Antibody variants against a bacterial glutathione S-transferase N-terminal domain-containing protein

The target is a bacterial glutathione S-transferase N-terminal domain-containing protein.

Target sequence: MNLILYQFPECPYCQKVLKVIEELKIDVQLKNTRTSSKDREELIALNGKTQVPCLVIDKKPMLESDDIVAWLRKNYAA

Starting antibody Fv, with each chain numbered sequentially: VH: QVQLVQSGAEVKKPGASVKVSCKASGYTFTDYTIHWVRQAPGQGLEWMGYIFPEFGTTKYNEKFKGKATMTSDTSASTAYMELSSLRSDDTAVYYCARDLPGLPFTFAYWGQGTTVTVSS VL: DIVMTQSPSTLSASVGDRVTITCKASQSIFIDLAWYQQKPGKAPKLLISDASTLQSGVPSRFSGSGSGTEFTLTISSLQPDDFATYFCQQSADLPLTFGQGTKLEIK

Co-folded model of the target and the binder:
Amino acid sequence: MNLILYQFPECPYCQKVLKVIEELKIDVQLKNTRTSSKDREELIALNGKTQVPCLVIDKKPMLESDDIVAWLRKNYAA
Amino acid sequence: QVQLVQSGAEVKKPGASVKVSCKASGYTFTDYTIHWVRQAPGQGLEWMGYIFPEFGTTKYNEKFKGKATMTSDTSASTAYMELSSLRSDDTAVYYCARDLPGLPFTFAYWGQGTTVTVSS
Amino acid sequence: DIVMTQSPSTLSASVGDRVTITCKASQSIFIDLAWYQQKPGKAPKLLISDASTLQSGVPSRFSGSGSGTEFTLTISSLQPDDFATYFCQQSADLPLTFGQGTKLEIK
Repeated sequence: MNLILYQFPECPYCQKVLKVIEELKIDVQLKNTRTSSKDREELIALNGKTQVPCLVIDKKPMLESDDIVAWLRKNYAA
Repeated sequence: QVQLVQSGAEVKKPGASVKVSCKASGYTFTDYTIHWVRQAPGQGLEWMGYIFPEFGTTKYNEKFKGKATMTSDTSASTAYMELSSLRSDDTAVYYCARDLPGLPFTFAYWGQGTTVTVSS
Repeated sequence: DIVMTQSPSTLSASVGDRVTITCKASQSIFIDLAWYQQKPGKAPKLLISDASTLQSGVPSRFSGSGSGTEFTLTISSLQPDDFATYFCQQSADLPLTFGQGTKLEIK
């Protein structure tokens, strides 16, 4: 699976997802929507809005940090 | 229906402290940040900082470090802000606010405000 | 810190007028800007997020535009309920900062 997370580290809701990624040692490409205008424009093109965190799973976006955490724990539990 | 209900008005002398409460309802308290914003009489709005109750993490505006302490009680779904060493220029209305779902740092829900008056 | 500067500070207008309030950022904030309405003794009310996204329940006569450093709030036909103070707020960087406010008064 190809995982991309649109986020910025100062966002508390993004930290909720990032902590799970670190805990479960999941390989995720991180894109920073506050330091990269390209990454921000990609997110707008994908969802029509700047909402973060956004996990892209094989080109399909998932919004809402709690849903993202639940999906990661279900699919990457040890 | 998201609701933030704050504690009542306070009158304090210089040098005292005050603790303002913000009780949340209509959502899962630990899932969202609570921000604090002040408004001095006749003035604009100033962001003071936030607490994220799930982890107990805080971020303060540097202007209010040492002045404000933000805490929460998850069993009571309540955030608190304590102001120490009060001065007359701490006289203001203090609001708690919650982010728009999925759009952090944009405040869709506000408490009614708590007036803190500091006078001799 | 990002300084947000609103103009004008006070605006006198009549019911039915088209009004525009301007907000300038001291550095680019892309579209990370919100607009709030505040009436005396009340908490601010969110009107617009991401520079132009109208919030649910906000009348369509309100619109926002801009990106980078210059933003506008427009009320296309002023109603009695619209006399209030308006604030812009950047969400691009901490500390979060507000404009000084624009008081919209009845003429």

All structures and outcomes described here are computed predictions that have not been verified by measurement.

Heavy-chain Y32W and D99A alter two neighbours of target Tyr13: Tyr32 in CDR-H1 rests against it, and Asp99 in CDR-H3 both touches and hydrogen-bonds to it. Predicted binding by this variant trails that of the starting design, which remains the incumbent. No reliable complex emerges. Alanine cannot make the side-chain hydrogen bond and tryptophan adds bulk, so either could be responsible.

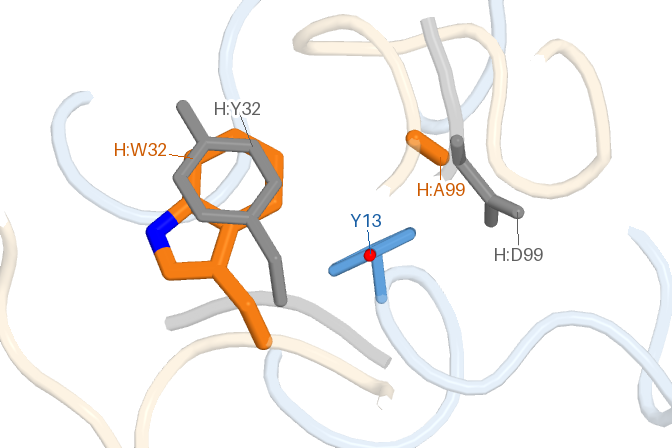
Heavy-chain Y32W and D99A beside target Tyr13, with old side chains gray, new ones orange and target residues blue. Each close-up shows one of several predicted models, with close polar atoms joined by dashes; only those that persist from model to model count as bonds in the text.

Here light-chain I31L and D32S, in CDR-L1, are examined. Ile31 grazes target Arg40 and Thr50, while Asp32 forms salt bridges with target Arg34 and Arg40. Predicted binding is diminished. The new contacts are uncertain, but a small, neutral serine may give up the attraction to both arginines without offering packing in return.

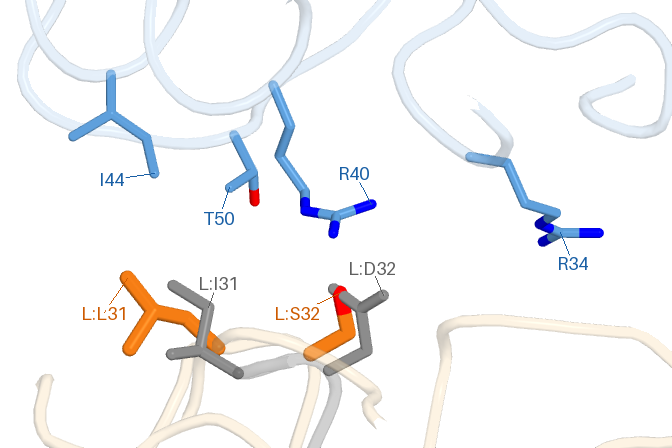
Light-chain I31L and D32S with target Arg34, Arg40, Ile44 and Thr50.

Heavy-chain D99N and F105L change CDR-H3 residues that contact target Tyr13 and Pro12, respectively. Following these edits, the binder is expected to bind far less tightly. It cannot be placed confidently on the target. Although both substitutions look conservative, the aspartate's charge, the phenylalanine's ring or both may be needed here.

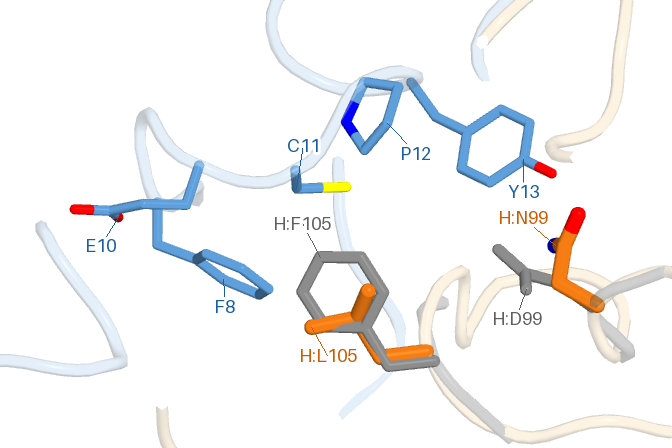
Heavy-chain D99N and F105L, laid onto the earlier design's pose, with target Phe8, Pro12 and Tyr13.

Heavy-chain T33V replaces a CDR-H1 threonine that touches target Pro12 and hydrogen-bonds to Tyr13, while heavy-chain F55D replaces a CDR-H2 ring lying against target Lys16 and Lys19. Introducing them raises predicted affinity, and both are carried forward. Val33 gives up the side-chain hydrogen bond, keeps the backbone one and packs against both Pro12 and Tyr13. Asp55 forms a salt bridge with Lys19. A nonpolar group beside two rings and an acid beside a lysine are both plausible sources of the gain.

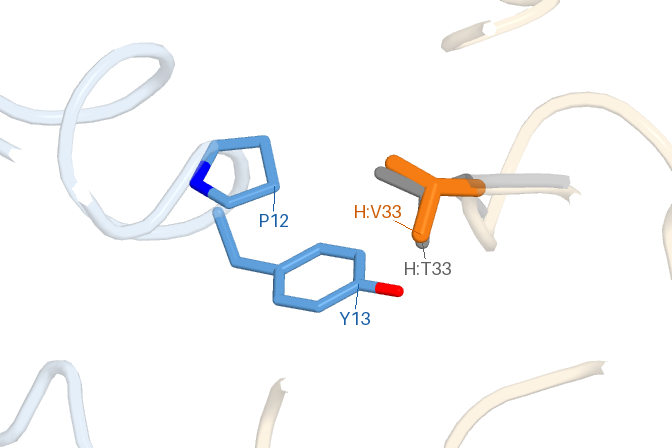
Heavy-chain T33V with target Pro12 and Tyr13.

Heavy-chain P104V changes a CDR-H3 proline nestled against target Phe8, Cys11, Tyr13 and Val52, and light-chain A92H changes a CDR-L3 alanine that hardly reaches target Arg34. Binding is evaluated for the pair, which is predicted to help greatly, and this variant becomes the incumbent. Val104 trades the Val52 contact for one with target Pro12, while His92 lies against Arg34 and makes a backbone hydrogen bond to it. A better fit at either site could explain the improvement.

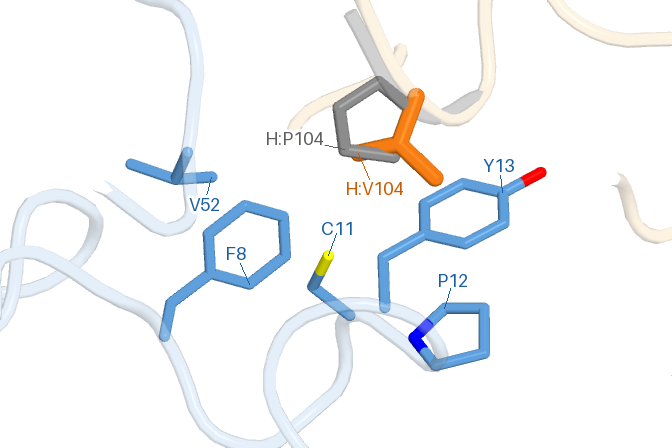
Heavy-chain P104V with target Phe8, Cys11, Pro12, Tyr13 and Val52.

Heavy-chain D99F replaces the aspartate bonded to target Tyr13, and light-chain D93Y replaces a CDR-L3 residue with no consistent target contact. Benchmarked against the incumbent, the variant ranks far lower for predicted binding. Its bound arrangement is unresolved. Phenylalanine probably suits the polar site at position 99 poorly, although the light-chain edit may also contribute.

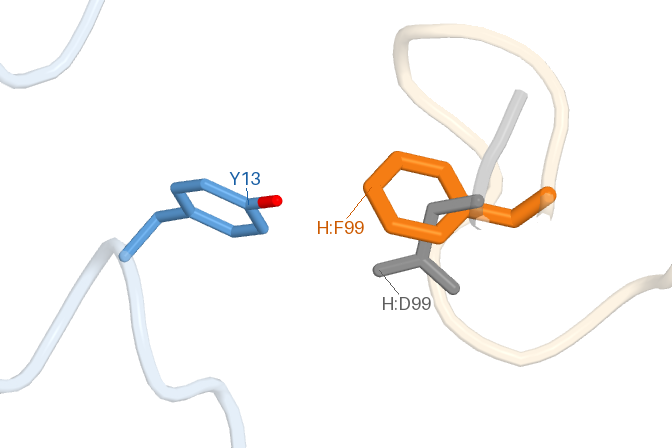
Heavy-chain D99F with target Tyr13.

Light-chain D32L and S91K alter the aspartate that pairs with target Arg34 and Arg40 and a CDR-L3 serine with a backbone hydrogen bond to Arg34. Modelled binding resembles that of the incumbent, which is retained. Leu32 packs against Arg34, Lys91 keeps the backbone bond, and light-chain Ile31 settles against target Thr50. The added packing may offset the lost salt bridges, since arginine offers a hydrocarbon stem as well as a charge.

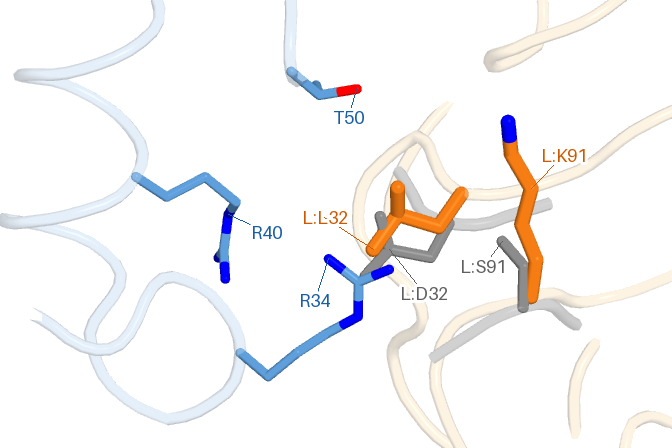
Light-chain D32L and S91K with target Arg34, Arg40 and Thr50.

Here heavy-chain T57A and V104M are examined. Thr57 in CDR-H2 brushes target Lys19, and Val104 covers target Phe8, Cys11, Pro12 and Tyr13. Predicted binding is sharply diminished. Ala57 has no lasting contact and Met104 touches the same residues as valine, so the contacts do not explain the size of the loss. The longer, more flexible methionine may fit this patch less well.

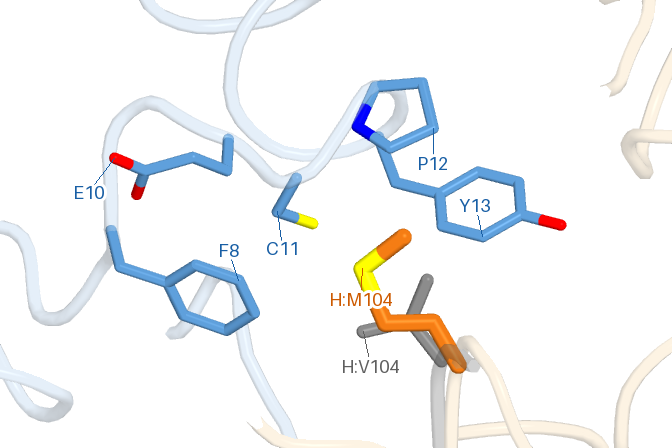
Heavy-chain V104M with target Phe8, Glu10, Cys11, Pro12 and Tyr13.

Heavy-chain Y50M replaces a CDR-H2 ring resting on target Pro12, and light-chain D32Y replaces the acid bridging target Arg34 and Arg40. Following these edits, the binder is expected to bind about as tightly as the incumbent, and neither is kept. Met50 still meets Pro12, although heavy-chain Val104 no longer does. Tyr32 hydrogen-bonds to Arg34 and lies against both arginines and target Thr50, again suggesting that a larger side chain can substitute for charge here.

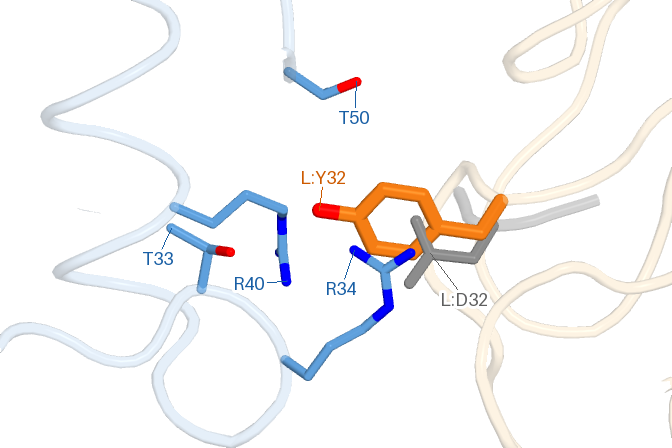
Light-chain D32Y with target Thr33, Arg34, Arg40 and Thr50.

Heavy-chain Y32F and Y50I replace one tyrosine that only skims target Tyr13 in the incumbent and another that packs against target Pro12. Introducing them lowers computed affinity. Both new residues preserve those contacts, while heavy-chain Val104 loses Pro12. That contact also disappears in the preceding variant without a net penalty, so the cause is unclear.

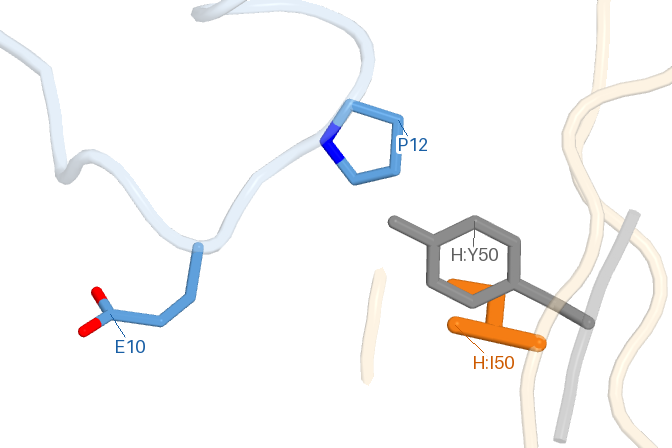
Heavy-chain Y50I with target Glu10 and Pro12.

Heavy-chain G102N alters a CDR-H3 glycine in slight contact with target Gln51, and light-chain H92Y alters the histidine lying against target Arg34. Binding is evaluated for these edits, which are predicted to hurt it severely. Asn102 packs against Gln51, while Tyr92 keeps the backbone hydrogen bond to Arg34 but loses the packing. Heavy-chain Val104 also parts from target Pro12. The loss may reflect poorer cover of Arg34 or a loop shape that needs glycine.

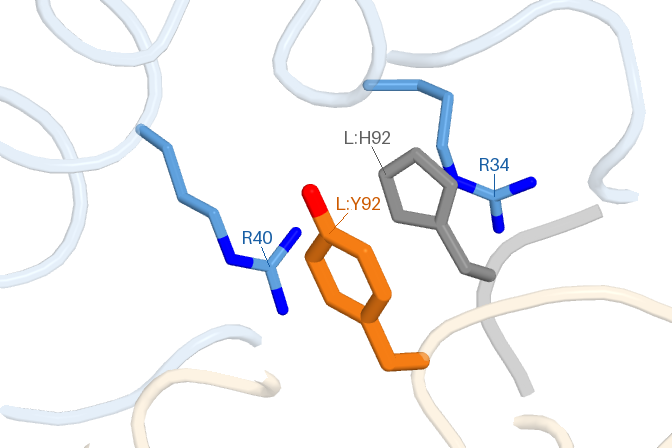
Light-chain H92Y with target Arg34 and Arg40.

Heavy-chain V33I enlarges the valine on target Pro12 and Tyr13, and light-chain D50S shortens a CDR-L2 residue hydrogen-bonded to target Thr50. Against the incumbent, the variant ranks lower for modelled binding. Ile33 reproduces the valine's contacts, but Ser50 has no stable partner on the target and heavy-chain Val104 loses Pro12. The missing hydrogen bond is a plausible cause, as is crowding by isoleucine.

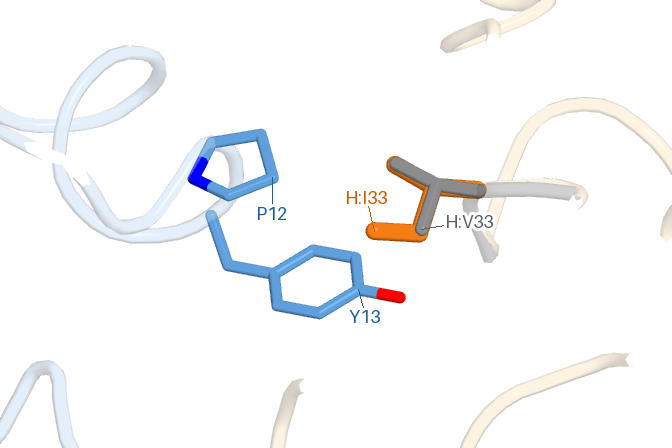
Heavy-chain V33I with target Pro12 and Tyr13.

Heavy-chain T57P and light-chain S91T change the threonine near target Lys19 and the serine with a backbone hydrogen bond to target Arg34. Predicted binding resembles that of the incumbent, which stays in place. Pro57 packs against target Pro12 and Gln15, while Thr91 only grazes Arg34. Heavy-chain Glu54 loses its packing and salt bridge with target Lys16, and heavy-chain Asp55 loses its bridge to Lys19. The proline's new contacts may balance these losses.

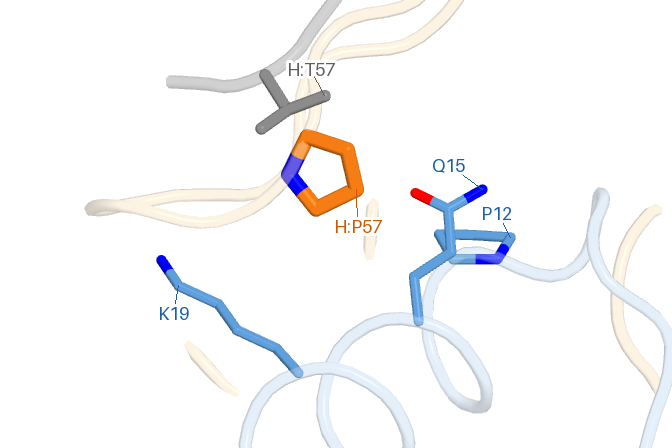
Heavy-chain T57P with target Pro12, Gln15 and Lys19.

Here heavy-chain F52N and L103F are examined. Phe52 in CDR-H2 spans target Pro12, Tyr13 and Lys16, whereas Leu103 in CDR-H3 scarcely meets target Thr50. Computed binding is diminished. Asn52 retains only a glancing contact with Lys16, Phe103 makes no persistent contact, and heavy-chain Val104 loses Pro12. Removal of the broad aromatic surface at position 52 seems the likelier cause.

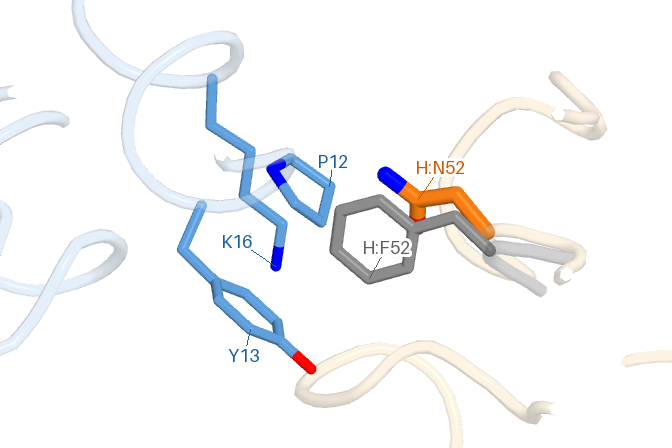
Heavy-chain F52N with target Pro12, Tyr13 and Lys16.

Heavy-chain Y32A trims the tyrosine at the edge of target Tyr13, and light-chain D50H replaces the hydrogen-bond partner of target Thr50. Following these edits, the binder is expected to bind less tightly. Ala32 still skims Tyr13, His50 brushes Thr50 without bonding, and light-chain Asp32 loses its salt bridge to target Arg40. Together with the D50S variant, this suggests that the bond to Thr50 is useful, although neither variant isolates it.

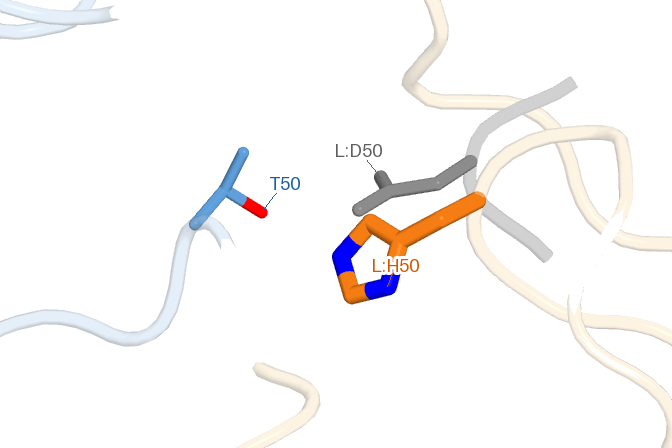
Light-chain D50H with target Thr50.

Heavy-chain D99S shortens the aspartate that touches and hydrogen-bonds to target Tyr13, and light-chain L94T changes a CDR-L3 leucine just reaching target Glu10. Introducing them greatly lowers predicted affinity. Ser99 keeps a hydrogen bond but not the packing, and Thr94 has no regular contact. Light-chain Asp50 gains packing against target Thr50, but heavy-chain Val104, heavy-chain Phe105 and light-chain Phe30 lose target Phe8, Pro12 and Arg40, respectively. These scattered changes suggest that one or both original residues help position the surrounding loops.

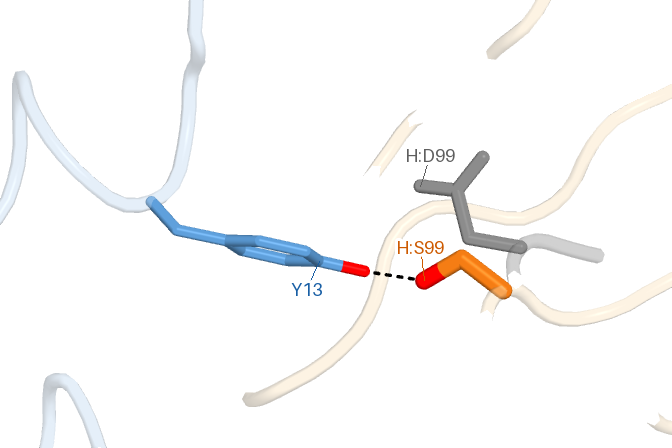
Heavy-chain D99S with target Tyr13.

Heavy-chain Y32V and G102Y alter residues in marginal contact with target Tyr13 and Gln51, respectively. Binding is evaluated for the pair, which is predicted to hurt it. Val32 remains marginal, Tyr102 rests against Gln51, and heavy-chain Val104 loses target Pro12. As with G102N, reaching Gln51 brings no net benefit. The original glycine and tyrosine may matter more for loop shape than for direct contact.

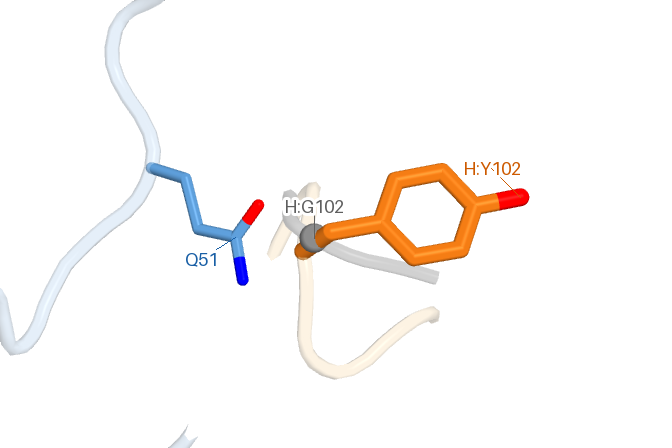
Heavy-chain G102Y with target Gln51.

Light-chain S91G and L94I change the serine hydrogen-bonded through the backbone to target Arg34 and the leucine bordering target Glu10. Benchmarked against the incumbent, the variant ranks far lower for predicted binding. Gly91 only grazes Arg34, Ile94 has no sustained contact, and heavy-chain Val104 and Phe105 lose target Phe8 and Pro12, respectively. The S91T variant loses the same hydrogen bond without a net penalty, whereas the L94T variant shares these heavy-chain losses, suggesting that Leu94 supports CDR-H3.

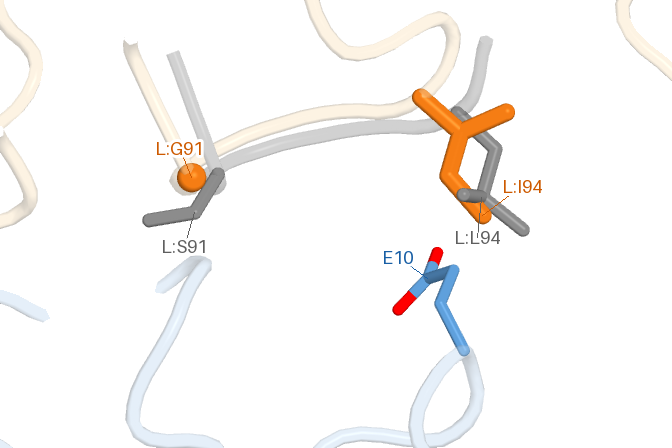
Light-chain S91G and L94I with target Glu10.

The best design overall carries heavy-chain T33V, F55D and P104V with light-chain A92H. It is predicted to bind far better than the starting design, and its interface is modelled with confidence.

Final sequence: VH: QVQLVQSGAEVKKPGASVKVSCKASGYTFTDYVIHWVRQAPGQGLEWMGYIFPEDGTTKYNEKFKGKATMTSDTSASTAYMELSSLRSDDTAVYYCARDLPGLVFTFAYWGQGTTVTVSS VL: DIVMTQSPSTLSASVGDRVTITCKASQSIFIDLAWYQQKPGKAPKLLISDASTLQSGVPSRFSGSGSGTEFTLTISSLQPDDFATYFCQQSHDLPLTFGQGTKLEIK

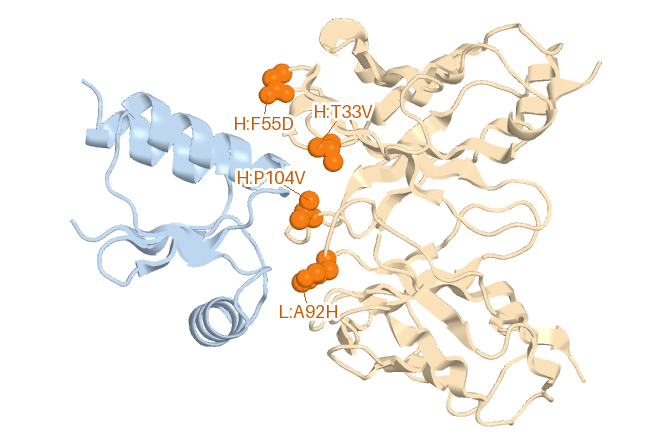
The whole final complex, with the target pale blue, the binder pale orange and side chains that differ from the start as orange spheres.

The predictions favor a close nonpolar fit around target Phe8, Cys11, Pro12 and Tyr13, supplied by compact heavy-chain Val33 and Val104 and aromatic Phe52 and Phe105, with tyrosine or methionine at heavy-chain position 50. They also favor heavy-chain Asp99 against target Tyr13, since every variant replacing it fares worse. Heavy-chain Glu54 and Asp55 complement target Lys16 and Lys19, although other packing can apparently replace those salt bridges.

On the light chain, the predictions favor His92 against target Arg34 and Asp50 bonded to target Thr50, while the unedited Phe30 covers target Arg40 and Ile44. Light-chain position 32 appears to need either an acid or a side chain large enough to pack against Arg34. Because all edits come in pairs, these single-position preferences remain inferences. With that limit, the predictions argue against lengthening either heavy-chain valine, removing the rings at heavy-chain positions 52 and 105, or replacing heavy-chain Tyr32, heavy-chain Gly102 or light-chain Leu94, which may shape the binding loops despite touching the target only lightly.